# Designing a nanobody against CutA

The target was the divalent-cation tolerance protein CutA from a Betaproteobacteria bacterium.

Target sequence: MARERENYMPQPTENVVIILCCAPDSATAQHLTQELLSQRLAACVNLISGIQSHYWWQGEIQSADEVLMIIKTTEDRTEALKGFVQTHHPYDTPELIVVPISAGLDAYLAWVKKETRP

Starting nanobody, numbered sequentially along the chain: QVQLVESGGGLVQAGGSLRLSCAASGFIFSNLTPGWYRQAPGKEREFVAAINTRDGTTYYADSVKGRFTISRDNAKNTVYLQMNSLKPEDTAVYYCAVKELSDGFKRRGSLYWGQGTQVTVSS

Predicted starting complex, target first:
């Protein structure tokens, strides 16, 4: 309440966040990764292959083989990152979850902040 | 069969406005997730704006937020980018991109690009 009254349009911070995003295959994950890095929307992306997703869709449990993308970025980049993923990710409703972090190695967090300036 | 055609670029003085259009043909327009990108000389292509076709939510790059507005006209199968308060740093080739929705949740849709339209902002 009070914070909203102090800043009508609060500024996004340079705080480091992790974004979880799943891609349908390695080629897609690698392509999205190159675009995220080249636009400075992310400092680092880890790709974990071999995951299997189980989910509800249209009243049935379905499954898919996917690649997990662990994206290191900053809070102030997340709006642009969401817009990019919305248009470039092949799924209709891509998984894209922003996870705050509580702490990290100061030099690593500083590096993430430095590499995500446009 | 499918085609995206950008138009509306040109030369404009700083502080001026332009409206870019992207006409989509060969698509079912309500199944598209349109977006705009730009590439300045010597720089990588960057995201500018996108609109979610289902709920109308818009997304903007920080550098254009408050100055640019993405919109669509379903009757004309056209996506627009209204660019106000233009600055010399907005000079770039602007590309329309659309993702065709698959209706399968985790099924792959297709991504399409236009040829681009030049925007030049003089000081």

All structures and binding changes described here were predicted by computer, and none was measured in the lab.

## Round 1: Lys99→Ile/Leu101→Arg

Lys99→Ile/Leu101→Arg, both in the binder's CDR3 loop, reduced predicted binding. Lys99 had hydrogen-bonded to the target backbone at Gln86, His89 and Tyr91, while Leu101 had rested against the target's Asp92. Isoleucine has no side-chain donor to replace those bonds, a plausible cost. However, the variant could not be placed with confidence, and the effects of the two swaps could not be separated.

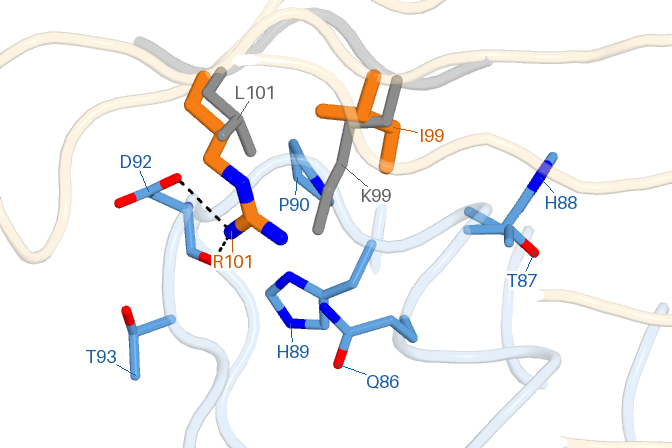
Lys99→Ile/Leu101→Arg near target residues including Gln86, His89, Pro90 and Asp92, with old side chains gray, new ones orange and target residues blue. Here and below, any dashes link polar atoms that lie close in one sampled model; the description keeps to bonds found in a majority of the models.

## Round 2: Arg108→Tyr

Arg108→Tyr was predicted to weaken binding. This CDR3 arginine had formed a salt bridge with the target's Asp25, hydrogen-bonded to its Thr28 and lain against its Pro24 and Pro90. No reliable binding arrangement emerged for the variant. Tyrosine can stack on prolines but carries no positive charge, so the missing partner for Asp25 was a likely cause.

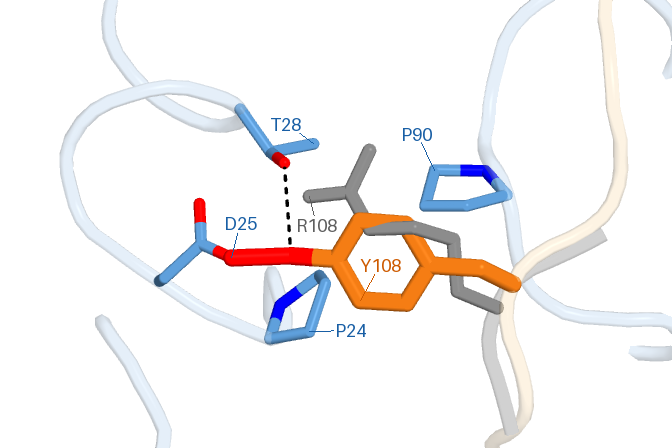
Arg108→Tyr with the target's Pro24, Asp25, Thr28 and Pro90.

## Round 3: Tyr59→Asp

The predicted effect of Tyr59→Asp, in CDR2, was negative. The tyrosine had covered Lys82 and Gly83 on a target helix, where glycine's lack of a side chain leaves room for a ring. Aspartate offers much less surface and is costly to bury, which may have outweighed any attraction to the lysine. The variant's position on the target remained uncertain.

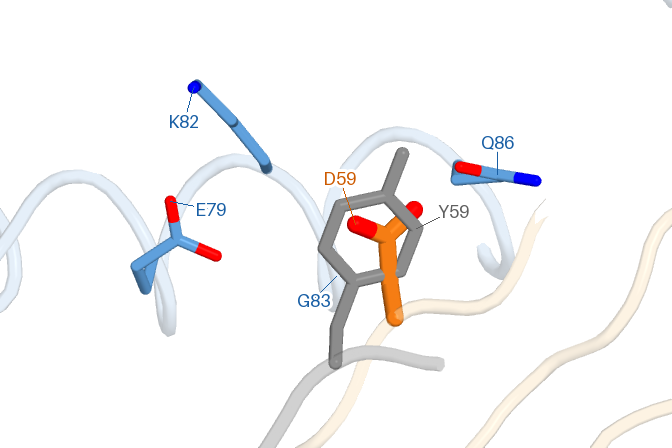
Tyr59→Asp beside the target's Glu79, Lys82, Gly83 and Gln86.

## Round 4: Gly109→Arg

With Gly109→Arg, predicted binding fell. This CDR3 glycine had made a backbone-to-backbone hydrogen bond with the target's Pro90. Such a bond needs the two chains to come close, and a long side chain may have obstructed that approach, although the modelled complex was too uncertain to show it.

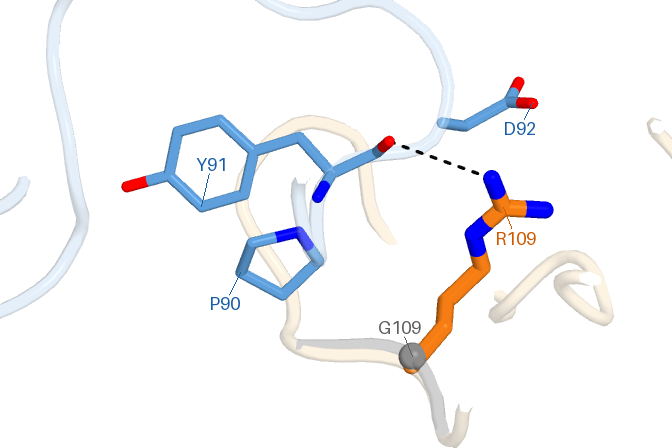
Gly109→Arg next to the target's Pro90, Tyr91 and Asp92.

## Round 5: Lys106→Ser

Lys106→Ser was predicted to be deleterious. The CDR3 lysine had lain against the target's Tyr55 and Tyr91 and formed a salt bridge with its Glu66. Lysine suits such a site because its hydrocarbon stem can contact rings while its tip meets an acid. Short, neutral serine could probably do neither, and the variant found no dependable placement.

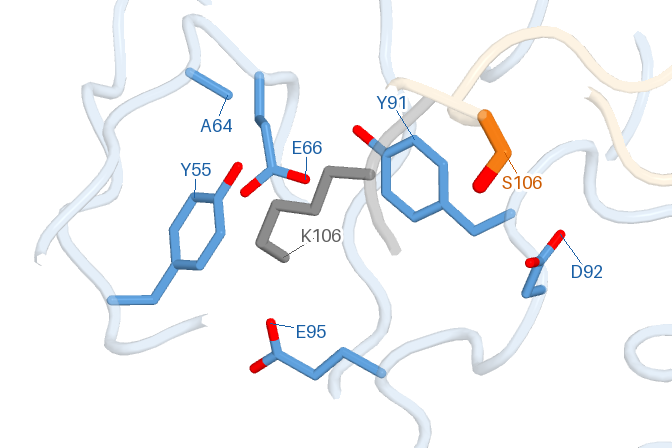
Lys106→Ser, laid onto the earlier design's pose, with the target's Tyr55, Glu66 and Tyr91.

## Round 6: Gly35→Lys/Asp103→Asn

Predicted binding was reduced by Gly35→Lys/Asp103→Asn. The binder's Gly35, in CDR1, had only grazed the target's Thr87. Its Asp103, in CDR3, had made a backbone hydrogen bond to the target's Asp92, with the two negative charges close together. The pair added bulk at one site and removed charge at the other, but gave no trustworthy complex, and this round alone could not assign the loss.

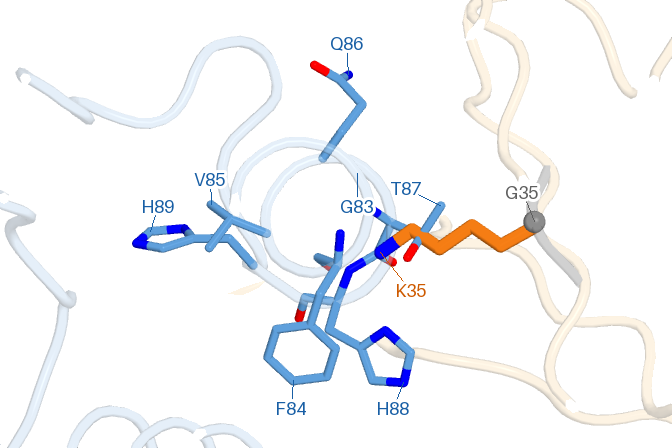
Gly35→Lys, laid onto the earlier design's pose, beside the target's Gly83 to His89.

## Round 7: Gly109→Pro

Gly109→Pro lowered predicted binding and left the binder's placement unresolved. Proline restricts the backbone and has no amide hydrogen, so it could have disrupted the glycine's hydrogen bond with the target's Pro90. Taken with the arginine result, this suggested that the position needed glycine's small size or flexibility. The starting nanobody was still the running best.

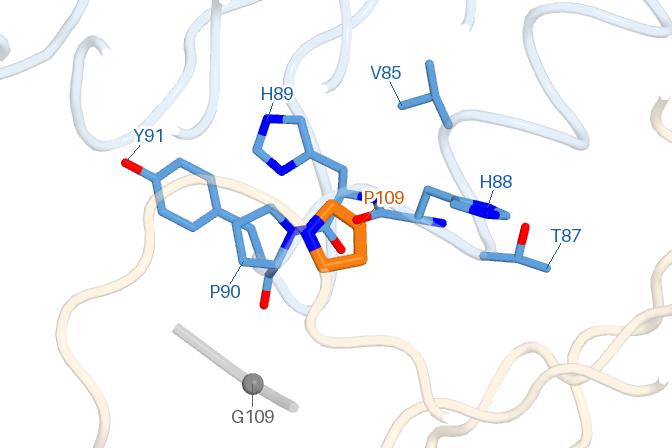
Gly109→Pro, laid onto the earlier design's pose, near the target's His88, His89, Pro90 and Tyr91.

## Round 8: Ala50→Thr/Arg107→Glu

Ala50→Thr/Arg107→Glu improved predicted binding, and the pair became part of the running best. In CDR2, Ala50 had contacted the target's Gly83. Threonine kept that contact, reached the target's Gln86 and hydrogen-bonded to its Thr87, a sensible fit for a small hydroxyl-bearing residue on a polar helix face.

In CDR3, Arg107 had only brushed the target's Pro90 and Tyr91, and glutamate stayed similarly peripheral while also skimming Asp92. Neighbouring contacts shifted too, with the target's Thr87 now meeting the binder's Tyr37 in place of its Thr33. Threonine offered the more visible explanation, but neither swap was tested alone.

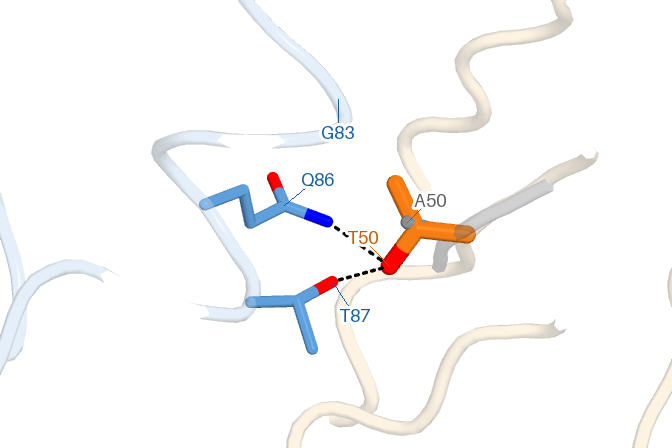
Ala50→Thr against the target's Gly83, Gln86 and Thr87.

## Round 9: Asp103→Asn

Asp103→Asn was predicted to strengthen binding greatly and was carried forward. Asparagine preserved the backbone hydrogen bond to the target's Asp92 and, being similar in shape but neutral, probably relieved the repulsion between the two acids. The gain came even though the binder's Tyr37 and Trp113 lost their contacts with the target's His88. It also pointed to Gly35→Lys as the likelier liability in round 6, though the background had since changed.

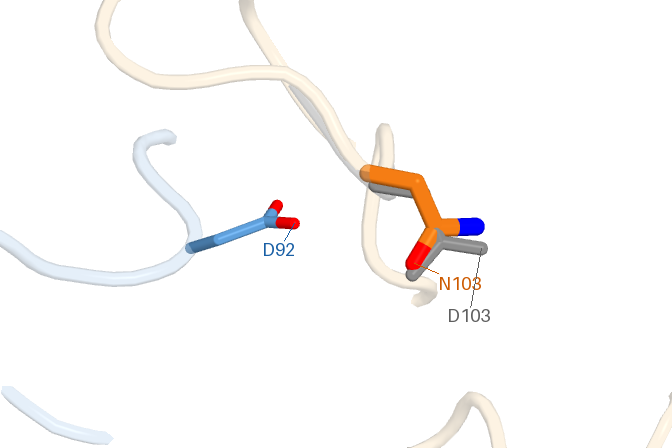
Asp103→Asn facing the target's Asp92.

## Round 10: Arg108→Trp

Predicted binding dropped sharply with Arg108→Trp. Tryptophan still lay against the target's Pro24 and Pro90 and touched Asp25, but the salt bridge and the hydrogen bond to Thr28 were gone. The binder's Lys99 also lost its packing against the target's Pro90. Two aromatic replacements had now fared worse than arginine, suggesting that this patch needed charge and hydrogen bonding as well as surface.

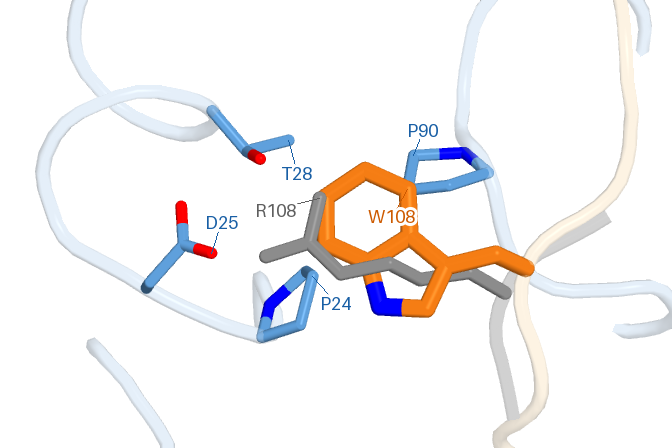
Arg108→Trp among the target's Pro24, Asp25, Thr28 and Pro90.

## Round 11: Asn103→Phe

The predicted effect of Asn103→Phe was negative. The backbone hydrogen bond to the target's Asp92 survived, and the ring gained no contact, so the contacts did not explain the decline. One reading was that neutrality alone was insufficient, and that a small polar group suited the acid's surroundings better than a large hydrophobic one.

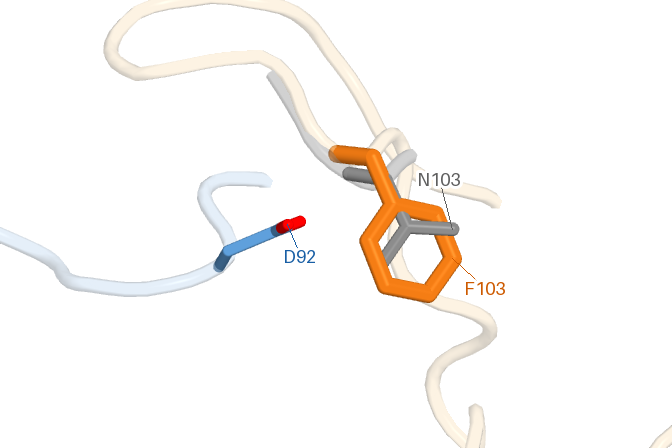
Asn103→Phe beside the target's Asp92.

## Round 12: Gly35→Leu

Gly35→Leu was predicted to be strongly deleterious. The binder's glycine had made only a glancing contact with the target's Thr87, yet the leucine variant could not be docked convincingly. A glycine with few contacts may still matter by leaving space. Crowding, at the interface or within the nanobody, would fit both this result and the earlier variant with lysine here.

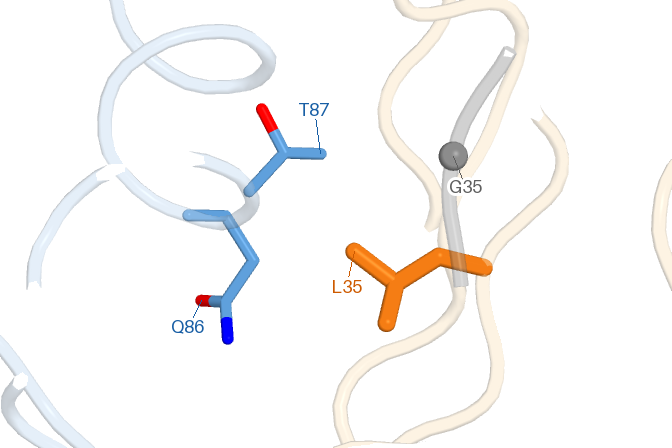
Gly35→Leu near the target's Gln86 and Thr87.

## Round 13: Gly104→Ile/Lys106→Ile

A large reduction in predicted binding followed Gly104→Ile/Lys106→Ile. In CDR3, Gly104 had lightly touched the target's Trp57 and Asp92, while Lys106 had contacted its Tyr55, Ala64 and Tyr91 and paired with Glu66. No credible complex was obtained. Losing the salt bridge would agree with the serine result, but a branched side chain at position 104 could also have distorted the loop.

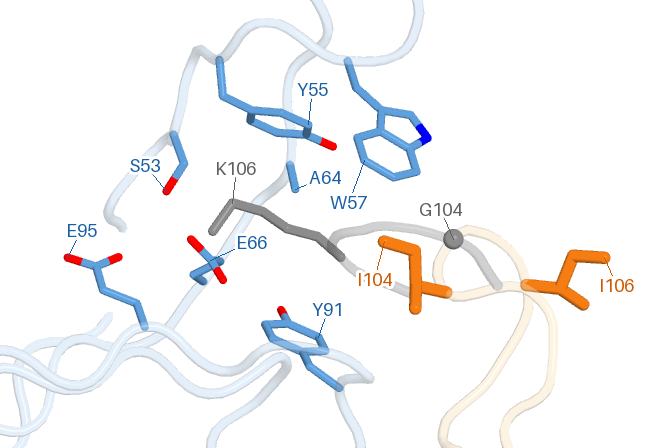
Gly104→Ile/Lys106→Ile, laid onto the earlier design's pose, with the target's Tyr55, Trp57, Ala64, Glu66 and Tyr91.

## Round 14: Ile51→Thr

Ile51→Thr was predicted to be beneficial and joined the running best. This CDR2 position had only marginal contact with the target's Gln86, both before and after. Elsewhere, the binder's Thr57 gained a backbone hydrogen bond to Gln86 and its Trp113 returned to the target's His88, while its Lys65 lost a salt bridge with the target's Glu79. The benefit was therefore probably indirect, perhaps because the smaller residue let CDR2 settle differently.

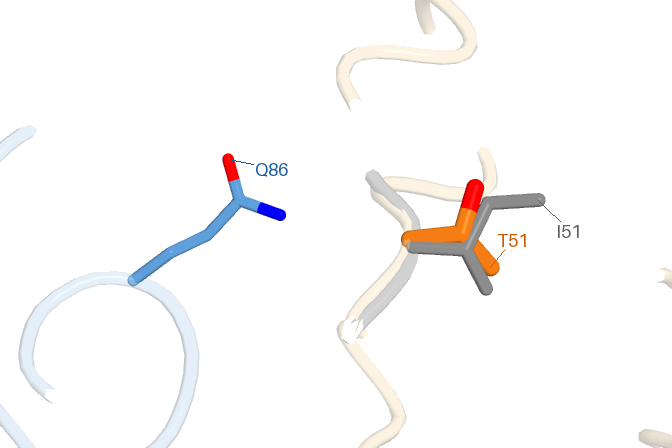
Ile51→Thr near the target's Gln86.

## Round 15: Ser102→Tyr

Ser102→Tyr weakened predicted binding considerably. The CDR3 serine had engaged the target's Asp92 through both its backbone and its hydroxyl, and tyrosine kept only the backbone bond. Tyrosine also has a hydroxyl, but probably held it too far out to reach the same acid. Farther away, the salt bridge between the binder's Asp62 and the target's Arg77 was lost, while that between the binder's Lys65 and the target's Glu79 returned.

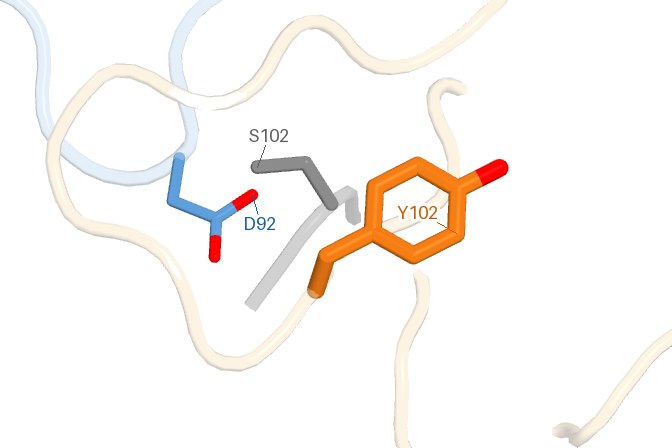
Ser102→Tyr with the target's Asp92.

## Round 16: Pro34→Phe

Predicted binding was much reduced by Pro34→Phe, in CDR1. The proline's backbone had hydrogen-bonded to the target's Thr87, which phenylalanine scarcely reached. The binder's framework residues Glu44 and Glu46 also parted from the target's Ser38 and Gln39, respectively, and new contacts from the binder's Tyr37 evidently did not compensate. The large ring, or the loss of proline's rigidity, may have shifted how the nanobody sat.

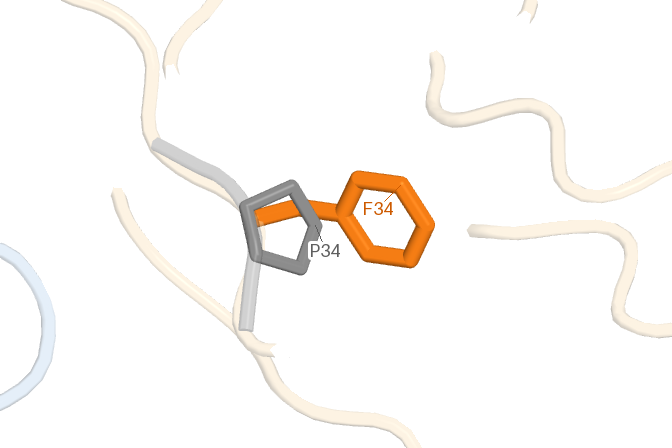
Pro34→Phe, with no target residue close enough to be drawn.

## Round 17: Gly104→Leu

Gly104→Leu was predicted to weaken binding. Like the glycine, leucine only skimmed the target's Trp57 and Asp92, so the contacts gave no clear reason. Glycine may have allowed a CDR3 turn that larger residues disfavour, which would also fit the variant with isoleucine here.

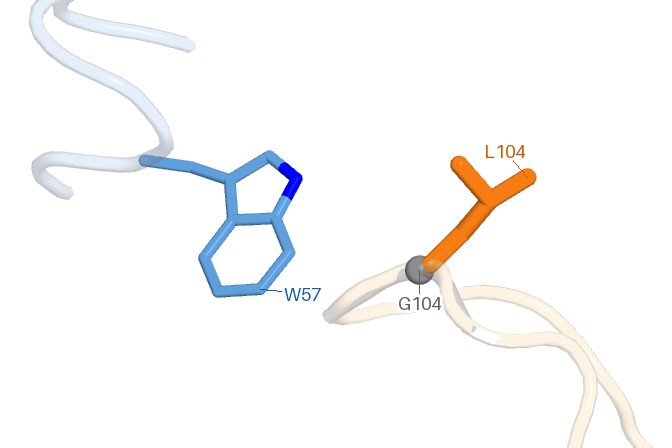
Gly104→Leu near the target's Trp57.

## The final design

The best design overall carried Ala50→Thr/Ile51→Thr/Asp103→Asn/Arg107→Glu. Its interface was modelled with confidence, and its predicted binding was greatly improved over the start.

Final sequence: QVQLVESGGGLVQAGGSLRLSCAASGFIFSNLTPGWYRQAPGKEREFVATTNTRDGTTYYADSVKGRFTISRDNAKNTVYLQMNSLKPEDTAVYYCAVKELSNGFKERGSLYWGQGTQVTVSS

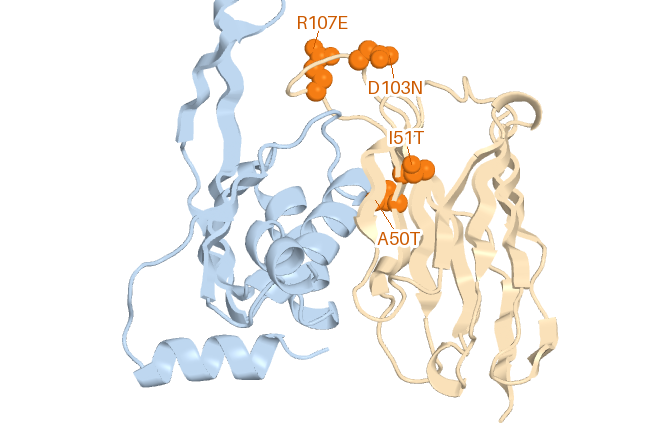
The whole final complex, with the target pale blue, the binder pale orange and the side chains that differ from the start as orange spheres.

## What this target wants from a binder

Along the target's loop from His89 to Asp92, the predictions favored precise polar contacts. On the binder, that meant Lys99 donating hydrogen bonds to the target backbone, Gly109 allowing a close approach to the target's Pro90, and small, neutral, polar residues at 102 and 103 facing the target's Asp92. On either side, they favored long, positive side chains, with the binder's Arg108 meeting the target's Asp25 and its Lys106 meeting the target's Glu66.

The target helix from Glu79 to His88 was covered by the binder's aromatic Tyr37, Phe47 and Tyr59, of which only the last was varied. Near the target's Gln86 and Thr87, the favored design had threonines at binder positions 50 and 51, although Thr50 was only tested together with Glu107.

The predictions disfavored an acid at binder positions 59 or 103, uncharged replacements for Lys106 or Arg108, and large rings at 34, 102 or 103. They also favored keeping the binder's glycines at 35, 104 and 109, where every variant with a larger residue had weaker predicted binding.